# Fitting a minibinder to a phage terminase large subunit

The surface this binder covers is a patchwork of helices, strands and loops, where phenylalanine, leucine, valine and methionine side chains lie among polar and acidic groups. It belongs to the target, a phage terminase large subunit from Pseudomonadota, and the sequence shown may be a single domain of that protein. The 91-residue minibinder meets it with its second and third helices.

Target sequence: YRQMPSPPAGGFFKPDNIQIVDALPADVLKQVRAWDFGATENEGDFTVGVREALGADGFTYIVDVTRGQLGPDNVNKRLEQTAKIDGKKVSVRLPQDPGQAGKSQASSFVKLLAGYNVIAKPISGDKLTRAQPFAAQVNVGNVRMLKGEWNKDFIDELRHFPNGTHDDQVDAASDAFNELHEGFETFFAKMGFAR

Starting binder sequence: GELEKARKEYRKLKKRQKKGLKESKGDPEKHQKFKALDLPFKMVKAALKKMKKIEDEGDGEEDEEAFKFLLKVAERTLEFIKKNIESIEAM

Predicted complex (target, then binder):
Amino acid sequence: YRQMPSPPAGGFFKPDNIQIVDALPADVLKQVRAWDFGATENEGDFTVGVREALGADGFTYIVDVTRGQLGPDNVNKRLEQTAKIDGKKVSVRLPQDPGQAGKSQASSFVKLLAGYNVIAKPISGDKLTRAQPFAAQVNVGNVRMLKGEWNKDFIDELRHFPNGTHDDQVDAASDAFNELHEGFETFFAKMGFAR
Amino acid sequence: GELEKARKEYRKLKKRQKKGLKESKGDPEKHQKFKALDLPFKMVKAALKKMKKIEDEGDGEEDEEAFKFLLKVAERTLEFIKKNIESIEAM
Repeated sequence: YRQMPSPPAGGFFKPDNIQIVDALPADVLKQVRAWDFGATENEGDFTVGVREALGADGFTYIVDVTRGQLGPDNVNKRLEQTAKIDGKKVSVRLPQDPGQAGKSQASSFVKLLAGYNVIAKPISGDKLTRAQPFAAQVNVGNVRMLKGEWNKDFIDELRHFPNGTHDDQVDAASDAFNELHEGFETFFAKMGFAR
Repeated sequence: GELEKARKEYRKLKKRQKKGLKESKGDPEKHQKFKALDLPFKMVKAALKKMKKIEDEGDGEEDEEAFKFLLKVAERTLEFIKKNIESIEAM
């Protein structure tokens, strides 16, 4: 199996290895909704939110995908409504554009989502490198997804990545996956009073 | 105790993973599947590390509840690892 970011044609993800299930396991360690926003100057770009859960059974679950072509005014509404539905136990991962404008935008989202755990992080590294950890787990069957109307479009995007027409769902899913992985050690360290 | 049982199982399964990685060098699919278990192993290791700290320093109900939850995480994740190792070995 390749260790390099340049996969053979049609092979970066093996999405047929993702099992579709009806429900999350009884015990879930952490959940994250990661967002990918369209360009602010292009009203036709997709806004995507991918929710993932890390099960105590070792699987990563893709819980829900919300995706739409939203104008700027409706992006804030979608973020707020989705966070309310997801609940306070689901962290919100947001991409942070560079510079003061990106910092100001992140601050605005933190205020909009008062009471939720909001994590704004810069976009860094190339696209394949950011997606590789998620792809590795998909390809060995460590990723499941909940049954939903969004399943087909999500699987299709994975199947054609990186050469497909869209990669917004892959970007959001990869960010959610990476946040779950980075966060579990910190999450465990904070449990109980023993430090 | 329960922590030591989980640590012993971790070490046993980790040795099987290392053996599988060594023996699968000529089979890229099998090798990558063993390699992908690094992530769940890291999760178990982190849970076991916190459980040890609670055992050494902990007191009270919050620490006992945290210990029980982390033990559940470790045991279930070790079972996932074990099932995957068995599946990969049968390939």

All structures and binding effects here are computed predictions, and none is an experimental measurement. Every edit is made in the binder, and each mutant is compared with the working design, the best one up to that point.

## The surfaces around target Val140 and Phe193

Problem: The first mutant has leucine in place of both Lys33 and Ile88. Lys33, on helix 2, rests against target Val140, while Ile88, on helix 3, has no lasting contact with the target. What happens to predicted binding?

Solution: The mutant is predicted to bind more tightly and becomes the working design. Leu33 touches target Asn139 as well as Val140, and Leu88 stays out of contact. Binder Glu29 also gains a salt bridge to target Lys14, while binder Met43 and Phe80 reach target Gly58 and Val140, respectively. Leucine probably suits the nonpolar valine better than lysine does, but neither edit can be credited alone.

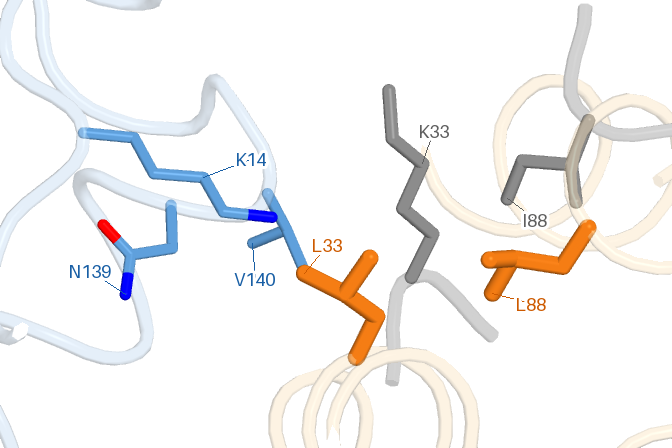
Leucine in place of Lys33 and Ile88, with old side chains in gray, new ones in orange, and target Lys14, Asn139 and Val140 in blue. Dashes in these pictures mark polar contacts in a single prediction; the text follows the consensus of the predictions, so the two can differ.

Problem: Glu62, on helix 3, lies against target Phe193. How does tyrosine in place of Glu62 fare?

Solution: The modelled interaction gets much weaker, and the edit is dropped. The binder shifts, Tyr62 finds no lasting partner, and binder Asp63 loses a hydrogen bond to the backbone of target Phe193. A large, rigid ring may be hard to accommodate beside this loop, even with another aromatic nearby.

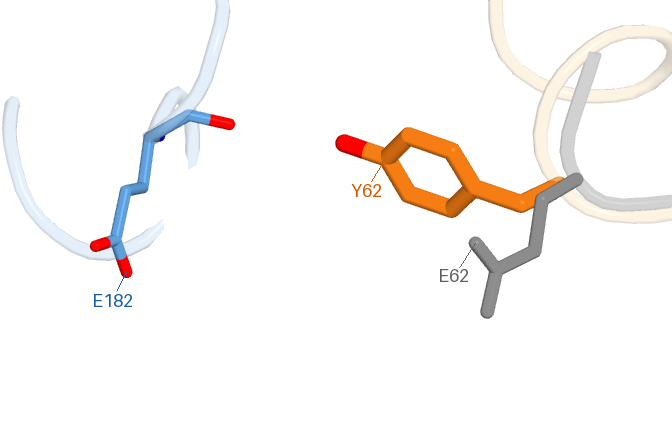
Tyrosine in place of Glu62, with the old binder laid onto the new pose and target Glu182 shown.

## The patch around target Phe184 and Phe188

Problem: Met43, on helix 2, nestles among target Leu54, Gly58, Phe184 and Phe188. What follows from lysine in place of Met43?

Solution: This mutant is predicted to bind far more weakly, so Met43 stays. The binder can no longer be placed reliably on the target, leaving its new contacts unknown. Both side chains are long and flexible, but lysine would probably bury a charge among hydrophobic groups that cannot compensate for it.

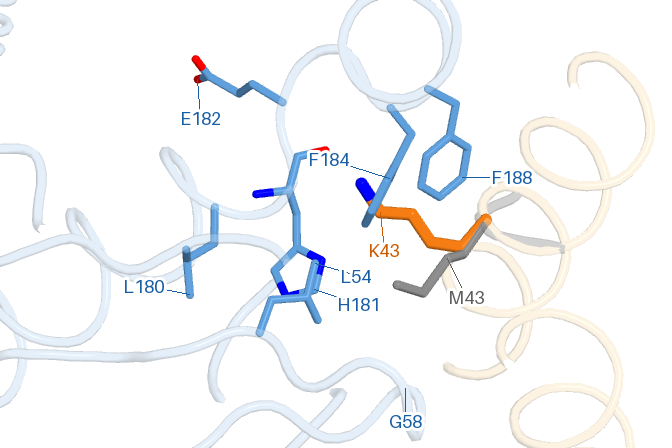
Lysine in place of Met43, laid onto the earlier design's pose, with target residues including Leu54, Gly58, Phe184 and Phe188.

## The turn and strand from target Asp57 to Phe59

Problem: In the working design, Arg76 on helix 3 leans against target Asp57. What does alanine in place of Arg76 do?

Solution: The modelled interaction gets much stronger, and the edit is carried forward. Ala76 still touches target Asp57, and binder Lys42 gains contact with target Phe184. These contacts do not readily explain so large a gain. Perhaps a small, helix-favoring residue sits more easily against the turn than a long, flexible arginine.

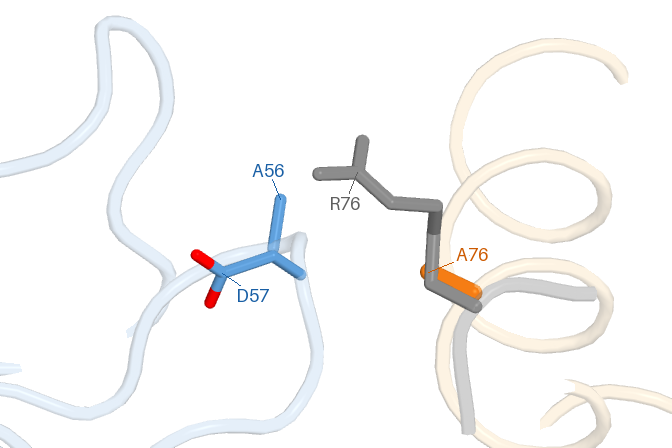
Alanine in place of Arg76, beside target Ala56 and Asp57.

Problem: One helical turn along, binder Phe80 touches target Phe59, Val140, Gly141 and Asn142. How does methionine in place of Phe80 compare?

Solution: It is predicted to bind more tightly, and Met80 joins the working design. The new side chain meets target Gly58, Phe59 and Asn142. Binder Thr77 now reaches target Gly58, binder Asn84 hydrogen-bonds to the backbone of target Val140, and binder Lys49 forms a salt bridge with target Glu185. Binder Leu37 and Lys42 lose touch with target Val140 and Phe184, respectively. Methionine's flexibility may let the helix settle in a way the ring did not allow.

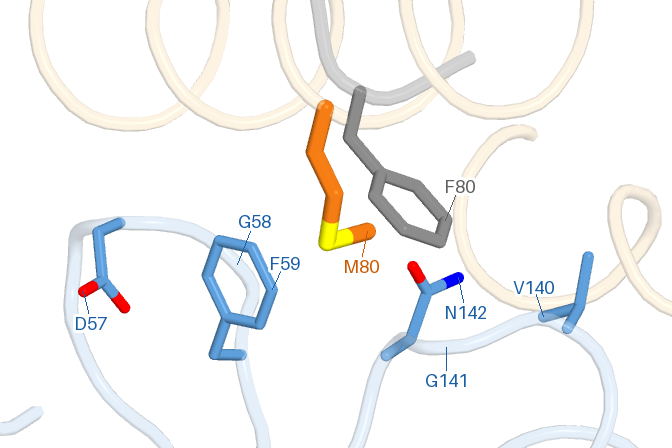
Methionine in place of Phe80, with target residues including Gly58, Phe59, Val140 and Asn142.

## The target's C-terminal helix and loop

Problem: Binder Glu62 now lies against target Arg195. What is the effect of aspartate in place of Glu62?

Solution: Predicted binding is about the same, and Glu62 is kept. Asp62 touches target Gly192 instead, which suggests that the contact with the arginine is dispensable.

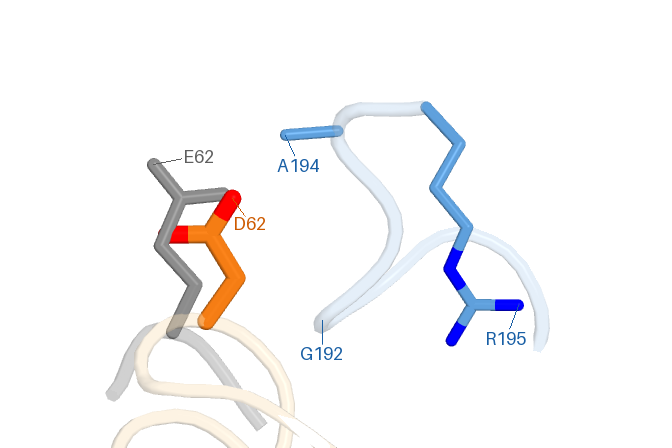
Aspartate in place of Glu62, with target Gly192, Ala194 and Arg195.

Problem: Binder Lys50 touches target Phe188 and Ala189 and hydrogen-bonds to the target backbone at Ala189 and Met191. Binder Lys72 forms a salt bridge with target Asp27. What happens with serine in place of Lys50 and threonine in place of Lys72?

Solution: The modelled interaction is essentially unchanged, and neither edit is adopted. Ser50 touches target Phe188 and hydrogen-bonds to its backbone, while Thr72 loses the salt bridge and only grazes target Ala56. Binder Lys49 and Asp63 also lose their links to target Glu185 and Phe193. The new hydrogen bond may offset some losses, or the lost polar contacts may be worth little in competition with water.

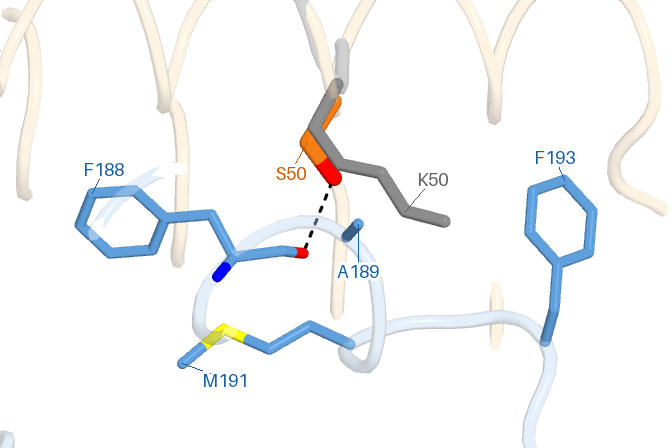
Serine in place of Lys50, with target Phe188, Ala189, Met191 and Phe193.

Problem: Ala46, on helix 2, faces target Phe184, Glu185 and Phe188. How does threonine in place of Ala46 fare?

Solution: Predicted affinity holds level, and Ala46 remains. Thr46 has the same neighbors, and the salt bridge to target Glu185 passes from binder Lys49 to binder Lys42. There seems to be room for a slightly larger side chain, but no reward for it.

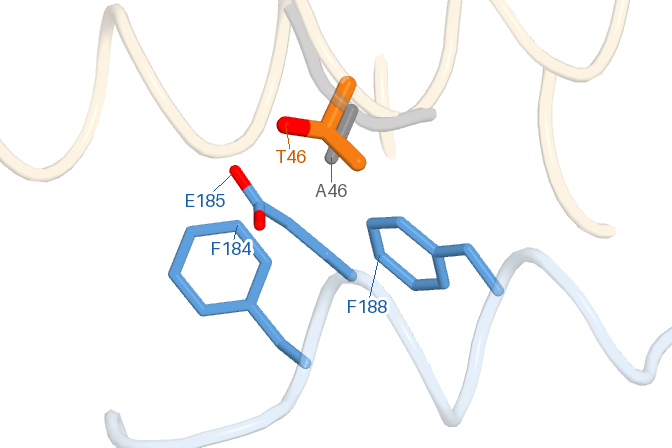
Threonine in place of Ala46, against target Phe184, Glu185 and Phe188.

Problem: On helix 3, Glu61 has no lasting target contact and Glu62 touches target Arg195. What comes of aspartate in place of Glu61 together with leucine in place of Glu62?

Solution: The mutant is predicted to bind about as tightly as the working design, which stands. Asp61 makes no regular contact, and Leu62 meets target Ala194. Position 62 apparently need not be acidic, so the earlier tyrosine result more likely reflects size or shape than lost charge.

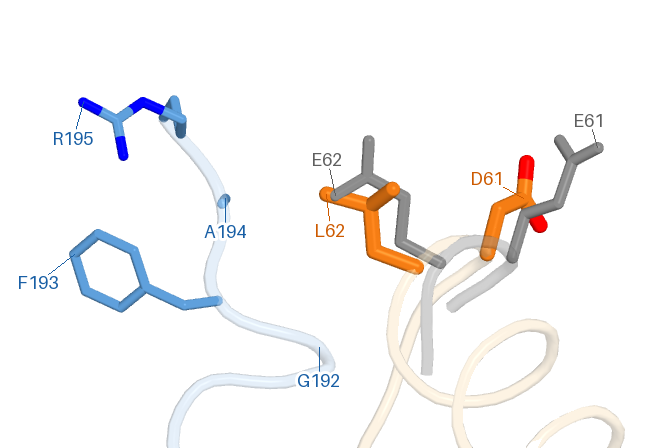
Leucine in place of Glu62 and aspartate in place of Glu61, with target Gly192 through Arg195.

Problem: Asp59 sits in a binder loop and has no consistent partner on the target. What does threonine in place of Asp59 change?

Solution: The modelled interaction stays much as it was, and the edit is set aside. Thr59 has no consistent partner either, which probably explains the result.

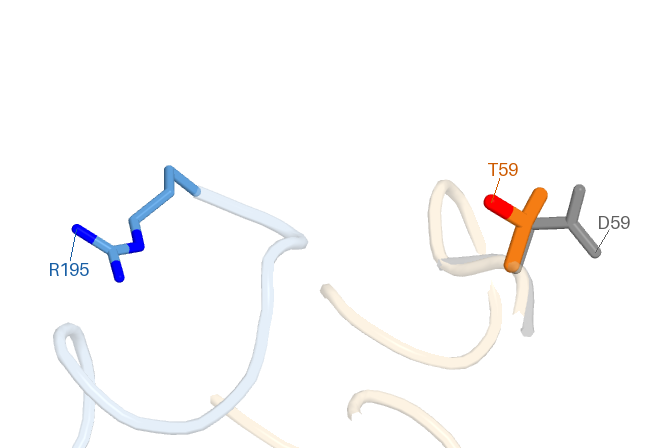
Threonine in place of Asp59, with target Arg195.

Problem: Ala47, on helix 2, touches target Phe188. How does leucine in place of Ala47 compare?

Solution: Predicted binding is similar, so Ala47 is retained. Leu47 touches the same ring, while binder Ala66 loses contact with target Met191. The extra hydrophobic bulk reaches no new partner, which may be why it adds nothing.

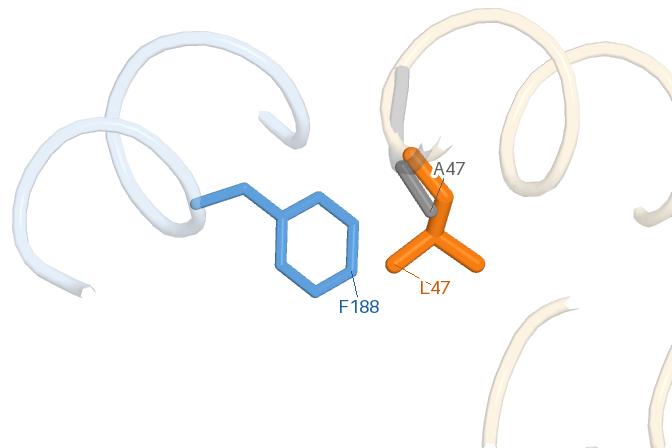
Leucine in place of Ala47, beside target Phe188.

## The target helix bearing Gln137 and Val140

Problem: Ala36, on helix 2, sits against target Ala136 and Val140, and its backbone hydrogen-bonds to target Gln137. What happens with leucine in place of Ala36?

Solution: The mutant is predicted to bind much more weakly and is discarded. No dependable bound arrangement emerges. The likely cause is crowding, since the helices approach closely enough for a hydrogen bond to the binder's backbone, and leucine could force them apart. The same substitution was tolerated at binder position 47, so each alanine has to be judged by its surroundings.

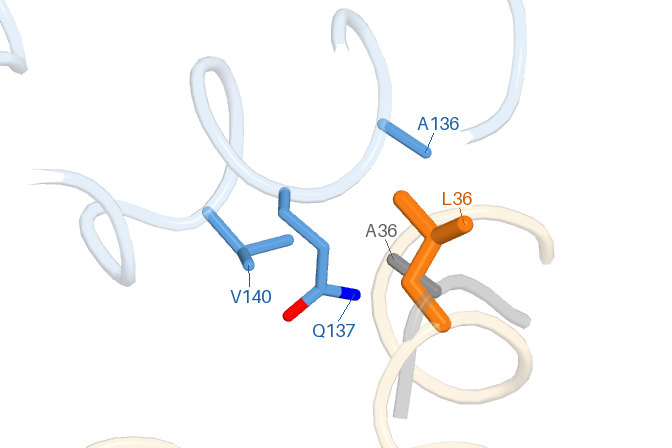
Leucine in place of Ala36, with target Ala136, Gln137 and Val140.

Problem: Asn84, on helix 3, touches target Val140 and hydrogen-bonds to that residue's backbone and to target Asn142. What follows from valine in place of Asn84?

Solution: The modelled interaction gets weaker, and Asn84 stays. Val84 merely brushes target Val140. Its side chain cannot form the amide's hydrogen bonds and seems to offer too little packing in return.

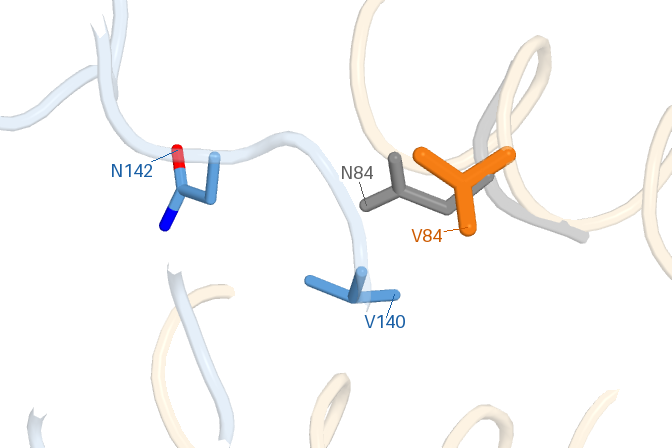
Valine in place of Asn84, with target Val140 and Asn142.

## Where helix 3 meets target Leu29 and Phe193

Problem: Binder Val73 rests on target Leu29 and Ala56. How does leucine in place of Val73 fare?

Solution: Predicted affinity hardly moves, and Val73 is kept. Leu73 holds the same contacts and extends to target Phe188. Valine may already fill this space adequately, leaving little to gain from the longer reach.

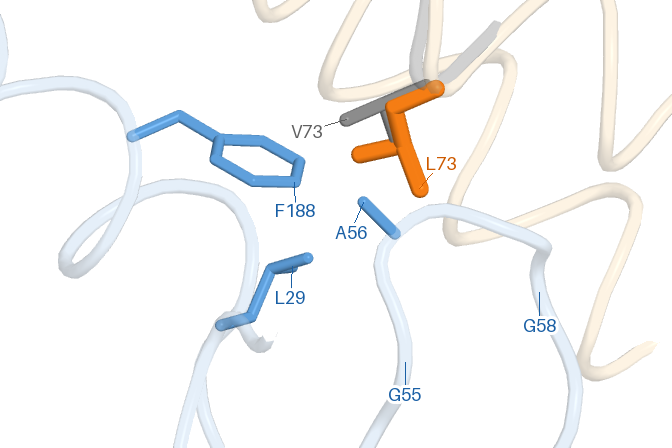
Leucine in place of Val73, with target residues including Leu29, Ala56 and Phe188.

Problem: Binder Glu61 still lacks a regular partner, and binder Glu62 still touches target Arg195. What about glutamine in place of Glu61 with aspartate in place of Glu62?

Solution: The modelled interaction is about as strong as before, so both glutamates remain. Gln61 does not engage the target, and Asp62 this time touches target Phe193. The changing partners of position 62 suggest a loose fit to this loop.

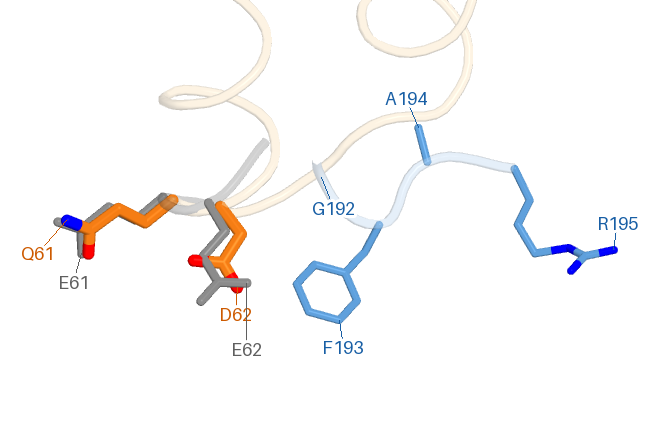
Aspartate in place of Glu62 and glutamine in place of Glu61, with target Gly192 through Arg195.

Problem: Binder Asp63 lies against target Phe193. What is the effect of glutamate in place of Asp63?

Solution: The mutant is predicted to bind about equally well and is not carried forward. Glu63 keeps the contact and adds a hydrogen bond to the backbone of target Phe193. Binder Leu37 regains target Val140, while binder Lys49 loses its salt bridge to target Glu185. These changes may cancel, or each may be minor.

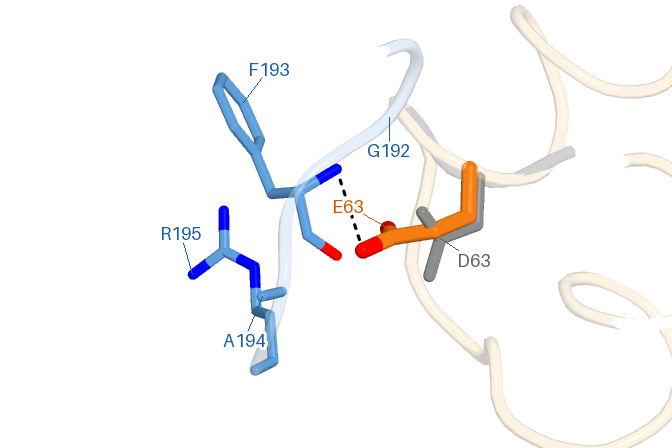
Glutamate in place of Asp63, with target Gly192 through Arg195.

## The whole interface

The best design overall has leucine in place of Lys33 and Ile88, alanine in place of Arg76 and methionine in place of Phe80. It is predicted to bind far more tightly than the starting binder, and its interface is modelled with confidence.

Final binder sequence: GELEKARKEYRKLKKRQKKGLKESKGDPEKHQLFKALDLPFKMVKAALKKMKKIEDEGDGEEDEEAFKFLLKVAEATLEMIKKNIESLEAM

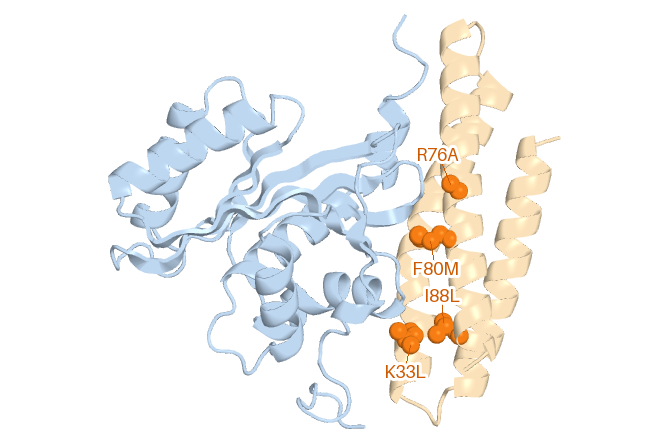
The final complex, with the target in pale blue, the binder in pale orange and the side chains that differ from the start as orange spheres.

The predictions favor a largely hydrophobic face spread over two binder helices. On helix 2, they favor nonpolar Met43 against target Leu54, Phe184 and Phe188, and small Ala36 where the target helix comes close. Binder Leu33 appears to suit target Val140, though it was tested only alongside Leu88. Binder Leu39, Phe69 and Leu70 extend the nonpolar face but were never varied.

On helix 3, the predictions favor alanine over arginine at 76, flexible methionine over phenylalanine at 80, and a hydrogen-bonding asparagine at 84, with either valine or leucine at 73. Extra bulk at binder positions 46 and 47 brings no predicted gain, nor do the edits tried at 50, 59, 61 to 63 and 72. The binder changes to avoid, by these predictions, are a charge at 43, a bulky side chain at 36, tyrosine at 62 and the loss of hydrogen bonding at 84.